Target, a thioredoxin domain-containing protein from Saprospirales: MRQFSILFAFLLMGTFACAQDDYKATKAGWLVDIDEAYKISQETGKPILANFTGSDWCGWCKRLDAAVFQKPDFKKWANENVVLLELDFPRRKQIPEEIRQQNYSLQQSFGVRGYPTIWVFNLNRNKESGNYEIEALGKTGYTPTVEQFTGGVEQMIAKGK

Starting design, a minibinder of 63 residues: MARRIVYPGDADDPDYDALRAVMDKYPGPYATQDDGYQYFESDDEDSDAFFEEMRELVERLNA

Here is the predicted structure of the unmutated complex.
């Protein structure tokens, strides 16, 4: 199996999957691996919603989790509308090196300066290079309610069509 | 034209409830932070009411 990324090439081998399979997002239903998010996005036709977050230090990130991501209405909406990708930048714990490098490369690609930053995007693969190409649909950050957050994302998706 | 208001501190700041209350009135604006500052932003040009109310709050909190 070969997998390519816009900023890096990545080859997955079966023996390395055990260590990566133990790393999970801080919340159920969120992916941590861009290649897995890409696969599901292609299979379902849904855009990726990436949360650039600081899970163990960022106050607005923690408040967004409580106000929106943990709510049942959000979980139902998300299951029908997006592929959830957590891109964590922790300060008090380590994460697998390949995930850390993935997260910093995506941060550079999107020009992320603060947290939480939410990007909604489609991901395509360049057939000649095999690299990912990002089609950005919009960005946001902390918003106080599920309705405001999902309404904003729905607007990004509609505008992208 | 992205606009923003900058307020020192983080979301553990005792002023969170007041800041959130203004955020709750207006769809579109959003908050982010780095190590020393909070940012209240909107990409919409017709966000004047939000920015007026948030600026007045921030000035009151800093008084």
């Amino acid at each position: 199996m070969r997998q390519f990324s816009i900023l890096f090439a990545f080859l997955l081998m079966g023996t390395f999957a055990c260590a990566q399979d133990d790393y999970k997002a801080t919340k159920a239903g969120w992916l941590v691996d861009i290649d897995e998010a890409y696969k599901i996005s292609q299979e379902t036709g849904k855009p990726i919603l990436a949360n650039f977050t600081g899970s163990d230090w960022c106050g607005w990130c923690k408040r967004l989790d409580a106000a929106v991501f943990q709510k049942p209405d959000f979980k139902k909406w998300a299951n029908e509308n997006v592929v959830l990708l957590e891109l964590d930048f922790p300060r008090r714990k380590q994460i697998p090196e390949e995930i850390r490098q993935q997260n910093y490369s995506l941060q550079q690609s999107f020009g992320v300066r603060g947290y939480p930053t939410i990007w909604v995007f489609n991901l395509n693969r360049n057939k000649e290079s095999g690299n990912y190409e990002i089609e950005a649909l919009g960005k946001t950050g902390y918003t106080p309610t599920v309705e405001q957050f999902t309404g904003g994302v729905e607007q990004m998706i509609a505008k992208g069509k | 034209m992205a606009r923003r208001i900058v307020y020192p501190g983080d979301a553990d700041d005792p002023d969170y409830d007041a800041l959130r209350a203004v955020m709750d009135k207006y769809p579109g604006p959003y908050a982010t932070q780095d190590d020393g500052y909070q940012y209240f932003e909107s990409d919409d040009e017709d966000s004047d009411a939000f920015f007026e109310e948030m600026r007045e709050l921030v000035e009151r909190l800093n008084a």

The site spanned three stretches of the target: Cys58 to Arg63, which included Trp60; the loop from Arg113 to Pro116; and Lys139 to Gln148. The binder laid its second strand across them, pairing backbone to backbone with target Tyr115 and Tyr142, while its first helix and third strand flanked target Trp60. Every structure and binding effect described here was computed rather than measured.

## Trial 1: Asp43→Asn

With Asp43→Asn in a binder loop, the design came out far ahead of the start in the prediction. The aspartate had only grazed target Lys139, whereas the asparagine hydrogen-bonded to its backbone. An amide can donate a hydrogen bond where a carboxylate cannot, which may explain the gain. Binder Asp24 also settled against target Pro144. The replacement was carried forward.

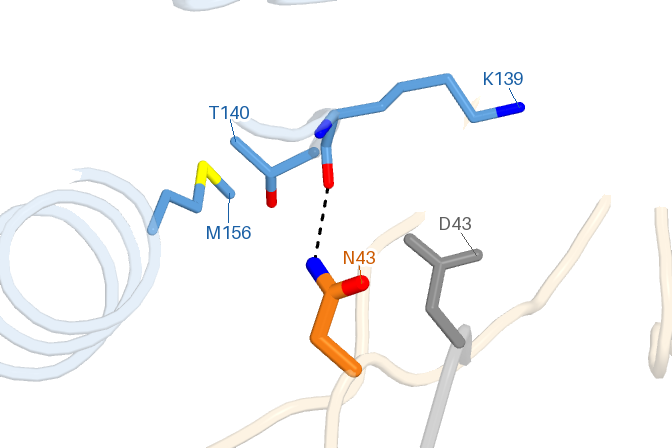
Asp43→Asn near target Lys139, Thr140 and Met156, with the old binder laid onto the new pose, the old side chain gray, the new one orange and target residues blue. Dashes in these pictures mark polar contacts in a single prediction; some don't hold up in repeat predictions, and the text doesn't count them.

## Trial 2: Arg20→Ala

Arg20→Ala, in the binder's first helix, underperformed the best design so far by a wide margin in silico. Arginine had rested against target Tyr142 and Pro144, while alanine touched target Trp60 instead. The backbones of binder Met23 and Tyr26 also lost their hydrogen bonds to target Gln148, suggesting that the long side chain helped position the helix.

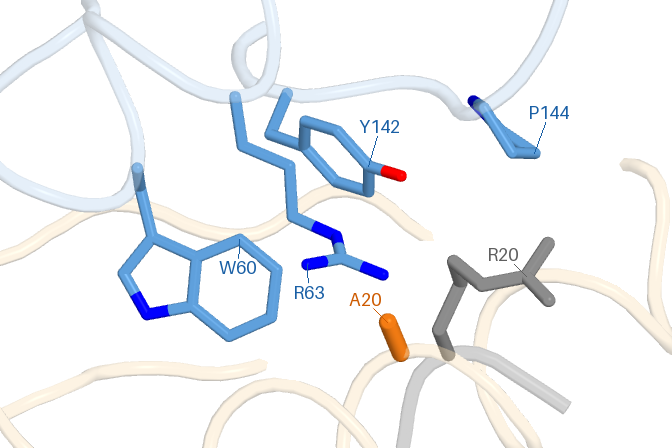
Arg20→Ala with target Trp60, Arg63, Tyr142 and Pro144.

## Trial 3: Tyr30→Ser

The second-strand replacement Tyr30→Ser came out far behind in the prediction. The tyrosine had covered target Thr140 and Gly141, but serine reached only Gly141. Binder Arg20 shifted from target Pro144 toward Trp60 and Arg63, and the hydrogen bonds to target Gln148 disappeared. Glycine leaves the backbone exposed, and a flat ring probably covered it better than a small hydroxyl side chain could.

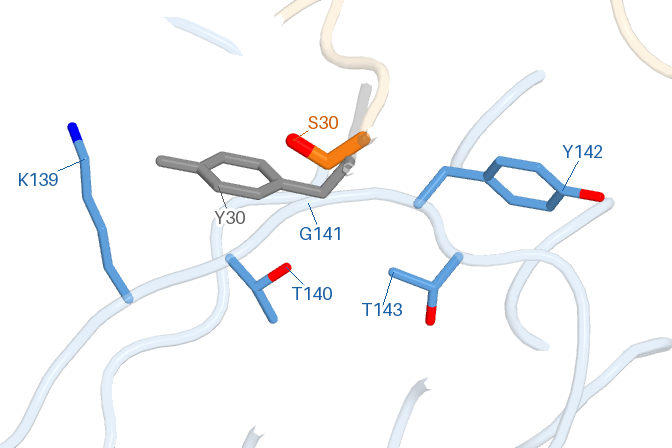
Tyr30→Ser beside the target stretch from Lys139 to Thr143.

## Trial 4: Asn43→Phe

Asn43→Phe left the binder well behind the best design so far in the prediction. The ring lay against target Gln155 and Met156, but the loop's hydrogen bond to the backbone of target Lys139 was gone. The new nonpolar contact apparently did not make up for that specific polar one.

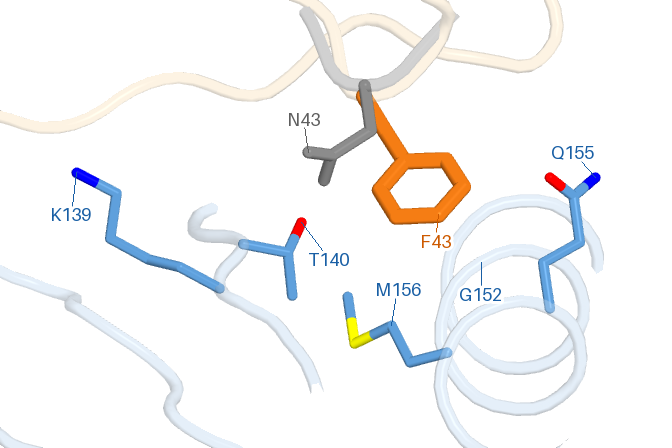
Asn43→Phe with target Lys139, Gln155 and Met156.

## Trial 5: Tyr30→Trp

In silico, Tyr30→Trp on the binder's second strand underperformed heavily. Tyrosine had fitted over target Thr140 and Gly141, whereas the variant could not be placed reliably on the target. Together with the serine result, this suggested a need for a ring of about tyrosine's size.

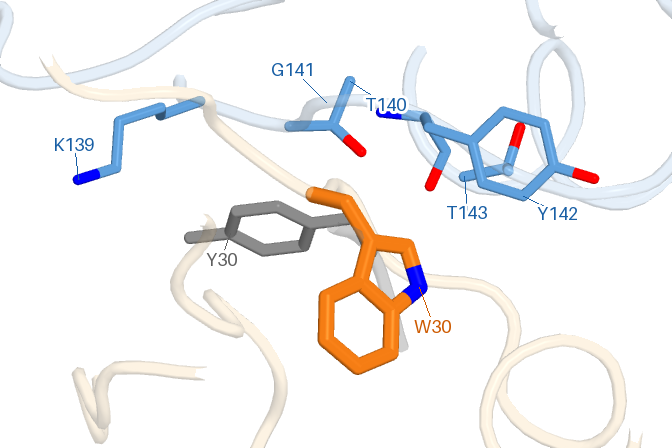
Tyr30→Trp, laid onto the earlier design's pose, near target Thr140, Gly141 and Tyr142.

## Trial 6: Tyr39→Phe

Tyr39→Phe, which removed a hydroxyl from the binder's third strand, came out far behind in the prediction. Tyr39 had made no lasting contact with the target, yet the variant had no dependable binding pose. The contacts did not explain this result.

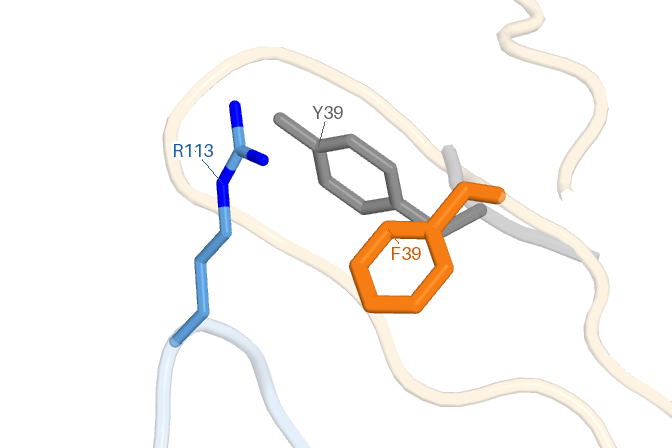
Tyr39→Phe, overlaid on the earlier design's pose, with target Arg113.

## Trial 7: Arg20→Gln

The helix replacement Arg20→Gln greatly underperformed the best design so far in silico. Glutamine kept contact with target Tyr142, touched Trp60, and hydrogen-bonded to Arg63 and Tyr142. Like alanine, however, it gave up target Pro144, and binder Met23 and Tyr26 again let go of target Gln148. Arginine's reach seemed to matter more than the added hydrogen bonds.

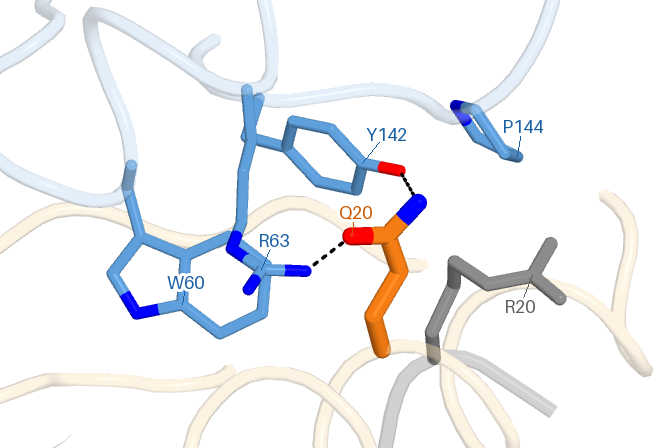
Arg20→Gln among target Trp60, Arg63, Tyr142 and Pro144.

## Trial 8: Ala31→Tyr

The prediction put Ala31→Tyr, on the binder's second strand, far behind. Alanine had nestled against target Trp60 and Tyr142 while its backbone paired with that of Tyr142. No trustworthy pose emerged with tyrosine, probably because a large ring had no room where the two chains ran so close.

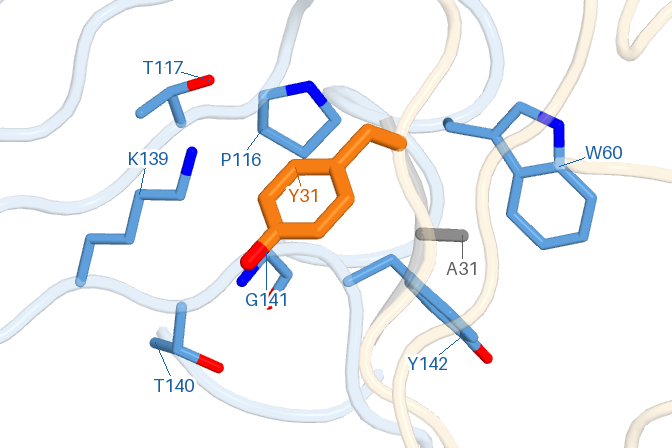
Ala31→Tyr with target Trp60, Pro116, Gly141 and Tyr142.

## Trial 9: Glu41→Val

Glu41→Val, on the binder's third strand, underperformed by a large margin in silico. The glutamate had only brushed target Lys139, and the variant's placement was uncertain. Losing a negative charge near the lysine may have contributed, but so slight a contact hardly accounted for the size of the drop.

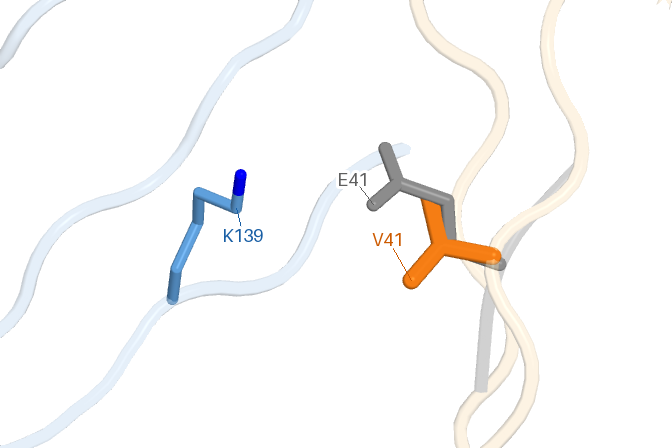
Glu41→Val, laid onto the earlier design's pose, beside target Lys139.

## Trial 10: Phe40→Leu

A binder carrying Phe40→Leu in its third strand came out well behind in the prediction. Phenylalanine had leaned on target Trp60, and with leucine the model found no convincing arrangement. Leucine is also hydrophobic, so the flat aromatic shape may have been what suited the tryptophan.

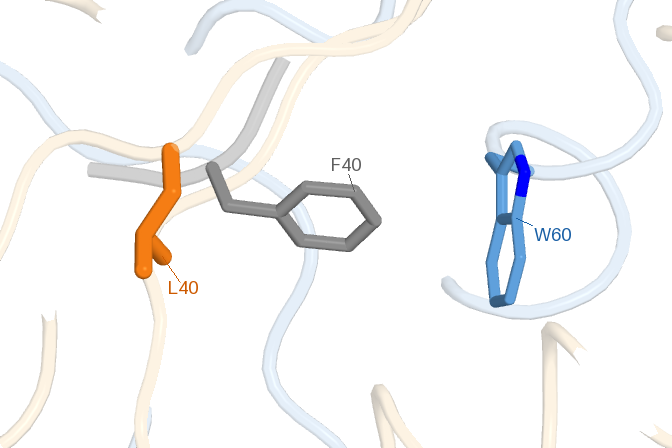
Phe40→Leu next to target Trp60.

## Trial 11: Gln33→Glu

Gln33→Glu, on the binder's second strand, underperformed in silico. Both residues lay against target Cys58 and Trp60, hydrogen-bonded to the backbone of Gly59 and Trp60, and paired backbones with Tyr115. Elsewhere, binder Asp35 lost its salt bridge to target Arg91, while binder Arg20 gained a hydrogen bond to the target's Pro144 backbone and binder Asp34 met target Arg113. With the local contacts unchanged, one possible cause was the cost of shielding a charge from water.

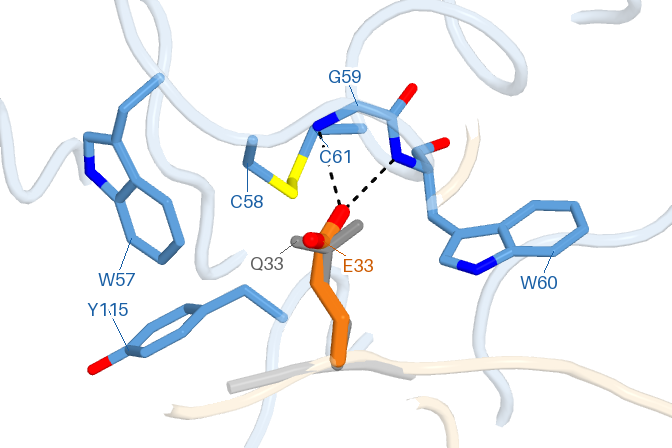
Gln33→Glu with target Cys58, Gly59, Trp60 and Tyr115.

## Trial 12: Ala11→Arg

The loop replacement Ala11→Arg fell far behind in the prediction. Alanine had sat against target Gly59 and Trp60, with its backbone hydrogen-bonded to target Arg63. The variant lacked a reliable pose. Arginine plausibly crowded this spot and brought positive charge too near the target's own arginine.

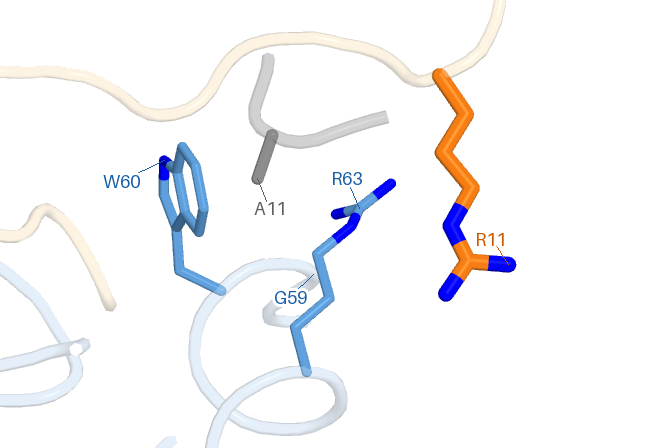
Ala11→Arg, overlaid on the earlier design's pose, near target Gly59, Trp60 and Arg63.

## Trial 13: Asn43→Ser

Asn43→Ser strongly underperformed the best design so far in silico. Asparagine had tied this binder loop to the backbone of target Lys139, and with serine the complex could not be modelled with confidence. Serine can also donate a hydrogen bond, but it may have been too short to make this one.

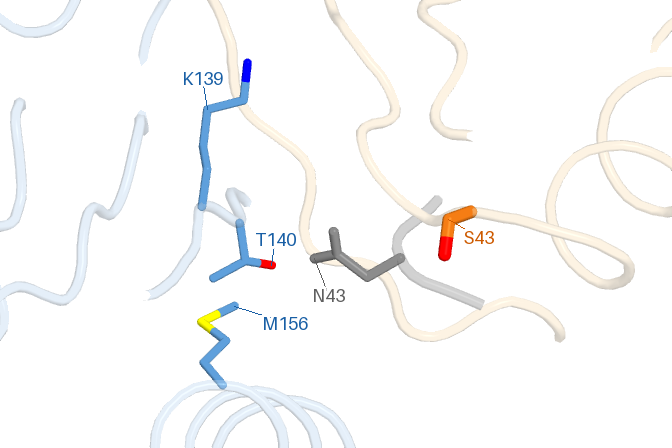
Asn43→Ser, laid onto the earlier design's pose, with target Lys139, Thr140 and Met156.

## Trial 14: Phe40→Tyr

Adding a hydroxyl through Phe40→Tyr put the binder far behind in the prediction. Unlike phenylalanine, tyrosine scarcely reached target Trp60. Binder Ala31 also came away from Trp60, binder Thr32 from target Tyr115, and binder Asp35 from target Arg91. New contacts from binder Ala11, Arg20 and Asp34 did not compensate. As with leucine, the likely cause was a poorer fit around the tryptophan.

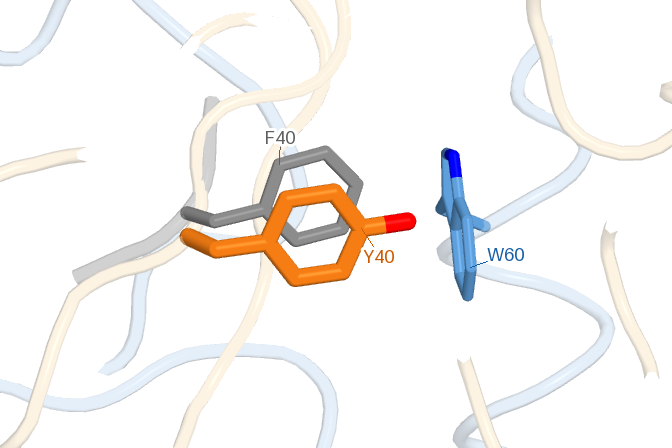
Phe40→Tyr next to target Trp60.

## Trial 15: Asp34→Phe

Asp34→Phe, on the binder's second strand, outperformed the best design so far in silico. Aspartate had made only glancing contact with target Arg113, whereas phenylalanine rested on Arg113 and Tyr115. An aromatic ring can lie along an arginine side chain, and this added packing apparently outweighed the loss of the salt bridge between binder Asp35 and target Arg91. The replacement was kept alongside Asn43.

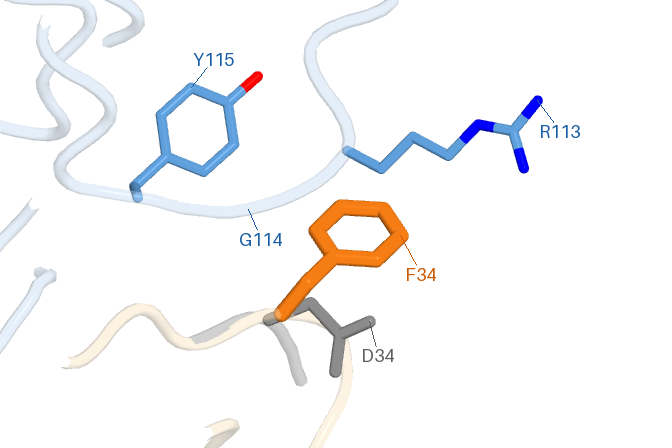
Asp34→Phe with target Arg113, Gly114 and Tyr115.

## Trial 16: Asp24→Leu

With Asp24→Leu in its first helix, the binder came out ahead of the best design so far in the prediction. Both side chains touched target Pro144, but leucine probably made a better partner for the nonpolar proline ring. Binder Arg20 also gained a hydrogen bond to target Tyr142. This replacement was kept as well.

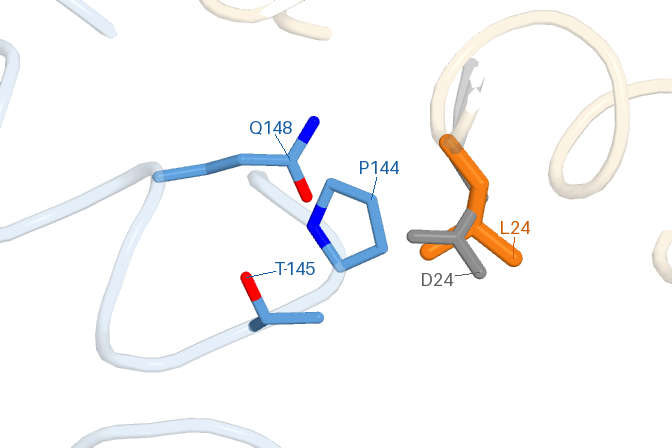
Asp24→Leu near target Pro144, Thr145 and Gln148.

## The final design and what the predictions favored

The best design overall combined Asp24→Leu, Asp34→Phe and Asp43→Asn: MARRIVYPGDADDPDYDALRAVMLKYPGPYATQFDGYQYFESNDEDSDAFFEEMRELVERLNA

It came out far ahead of the starting design in the prediction, with a confidently modelled interface.

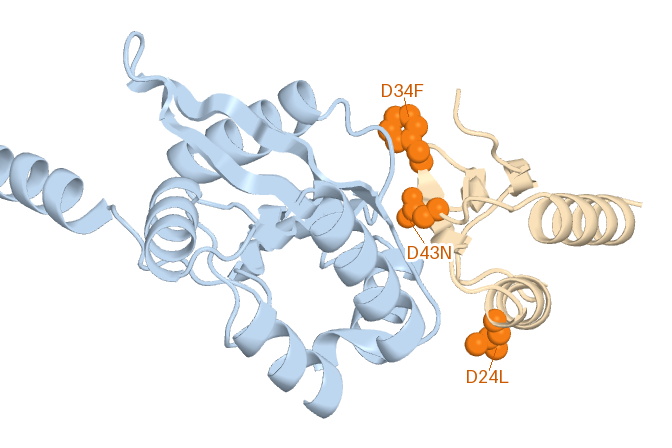
The whole final complex, with the target pale blue, the binder pale orange, and the side chains from Asp24→Leu, Asp34→Phe and Asp43→Asn as orange spheres.

The predictions favored a binder whose second strand paired with the backbone of target Tyr115 and Tyr142, and whose side chains fitted closely around target Trp60. On the binder, that meant small alanines at positions 11 and 31, a neutral glutamine at 33 and a plain phenyl ring at 40. Binder Tyr16 and Gln38 also touched the tryptophan but were never varied.

Along the target stretch from Lys139 to Gln148, the favored binder residues were Asn43 for its hydrogen bond to the backbone, Tyr30 for its cover of Thr140 and Gly141, and the long Arg20 for its reach to Pro144. Hydrophobic side chains did better than aspartate at binder position 24, against target Pro144, and at 34, against target Arg113.

The predictions argued against bulk at binder positions 11 and 31, a negative charge at 33, shorter side chains at 20, and each alternative tried at 30, 40 and 43. They also favored keeping binder Tyr39 and Glu41, which showed that a residue with little or no target contact was not necessarily free to change.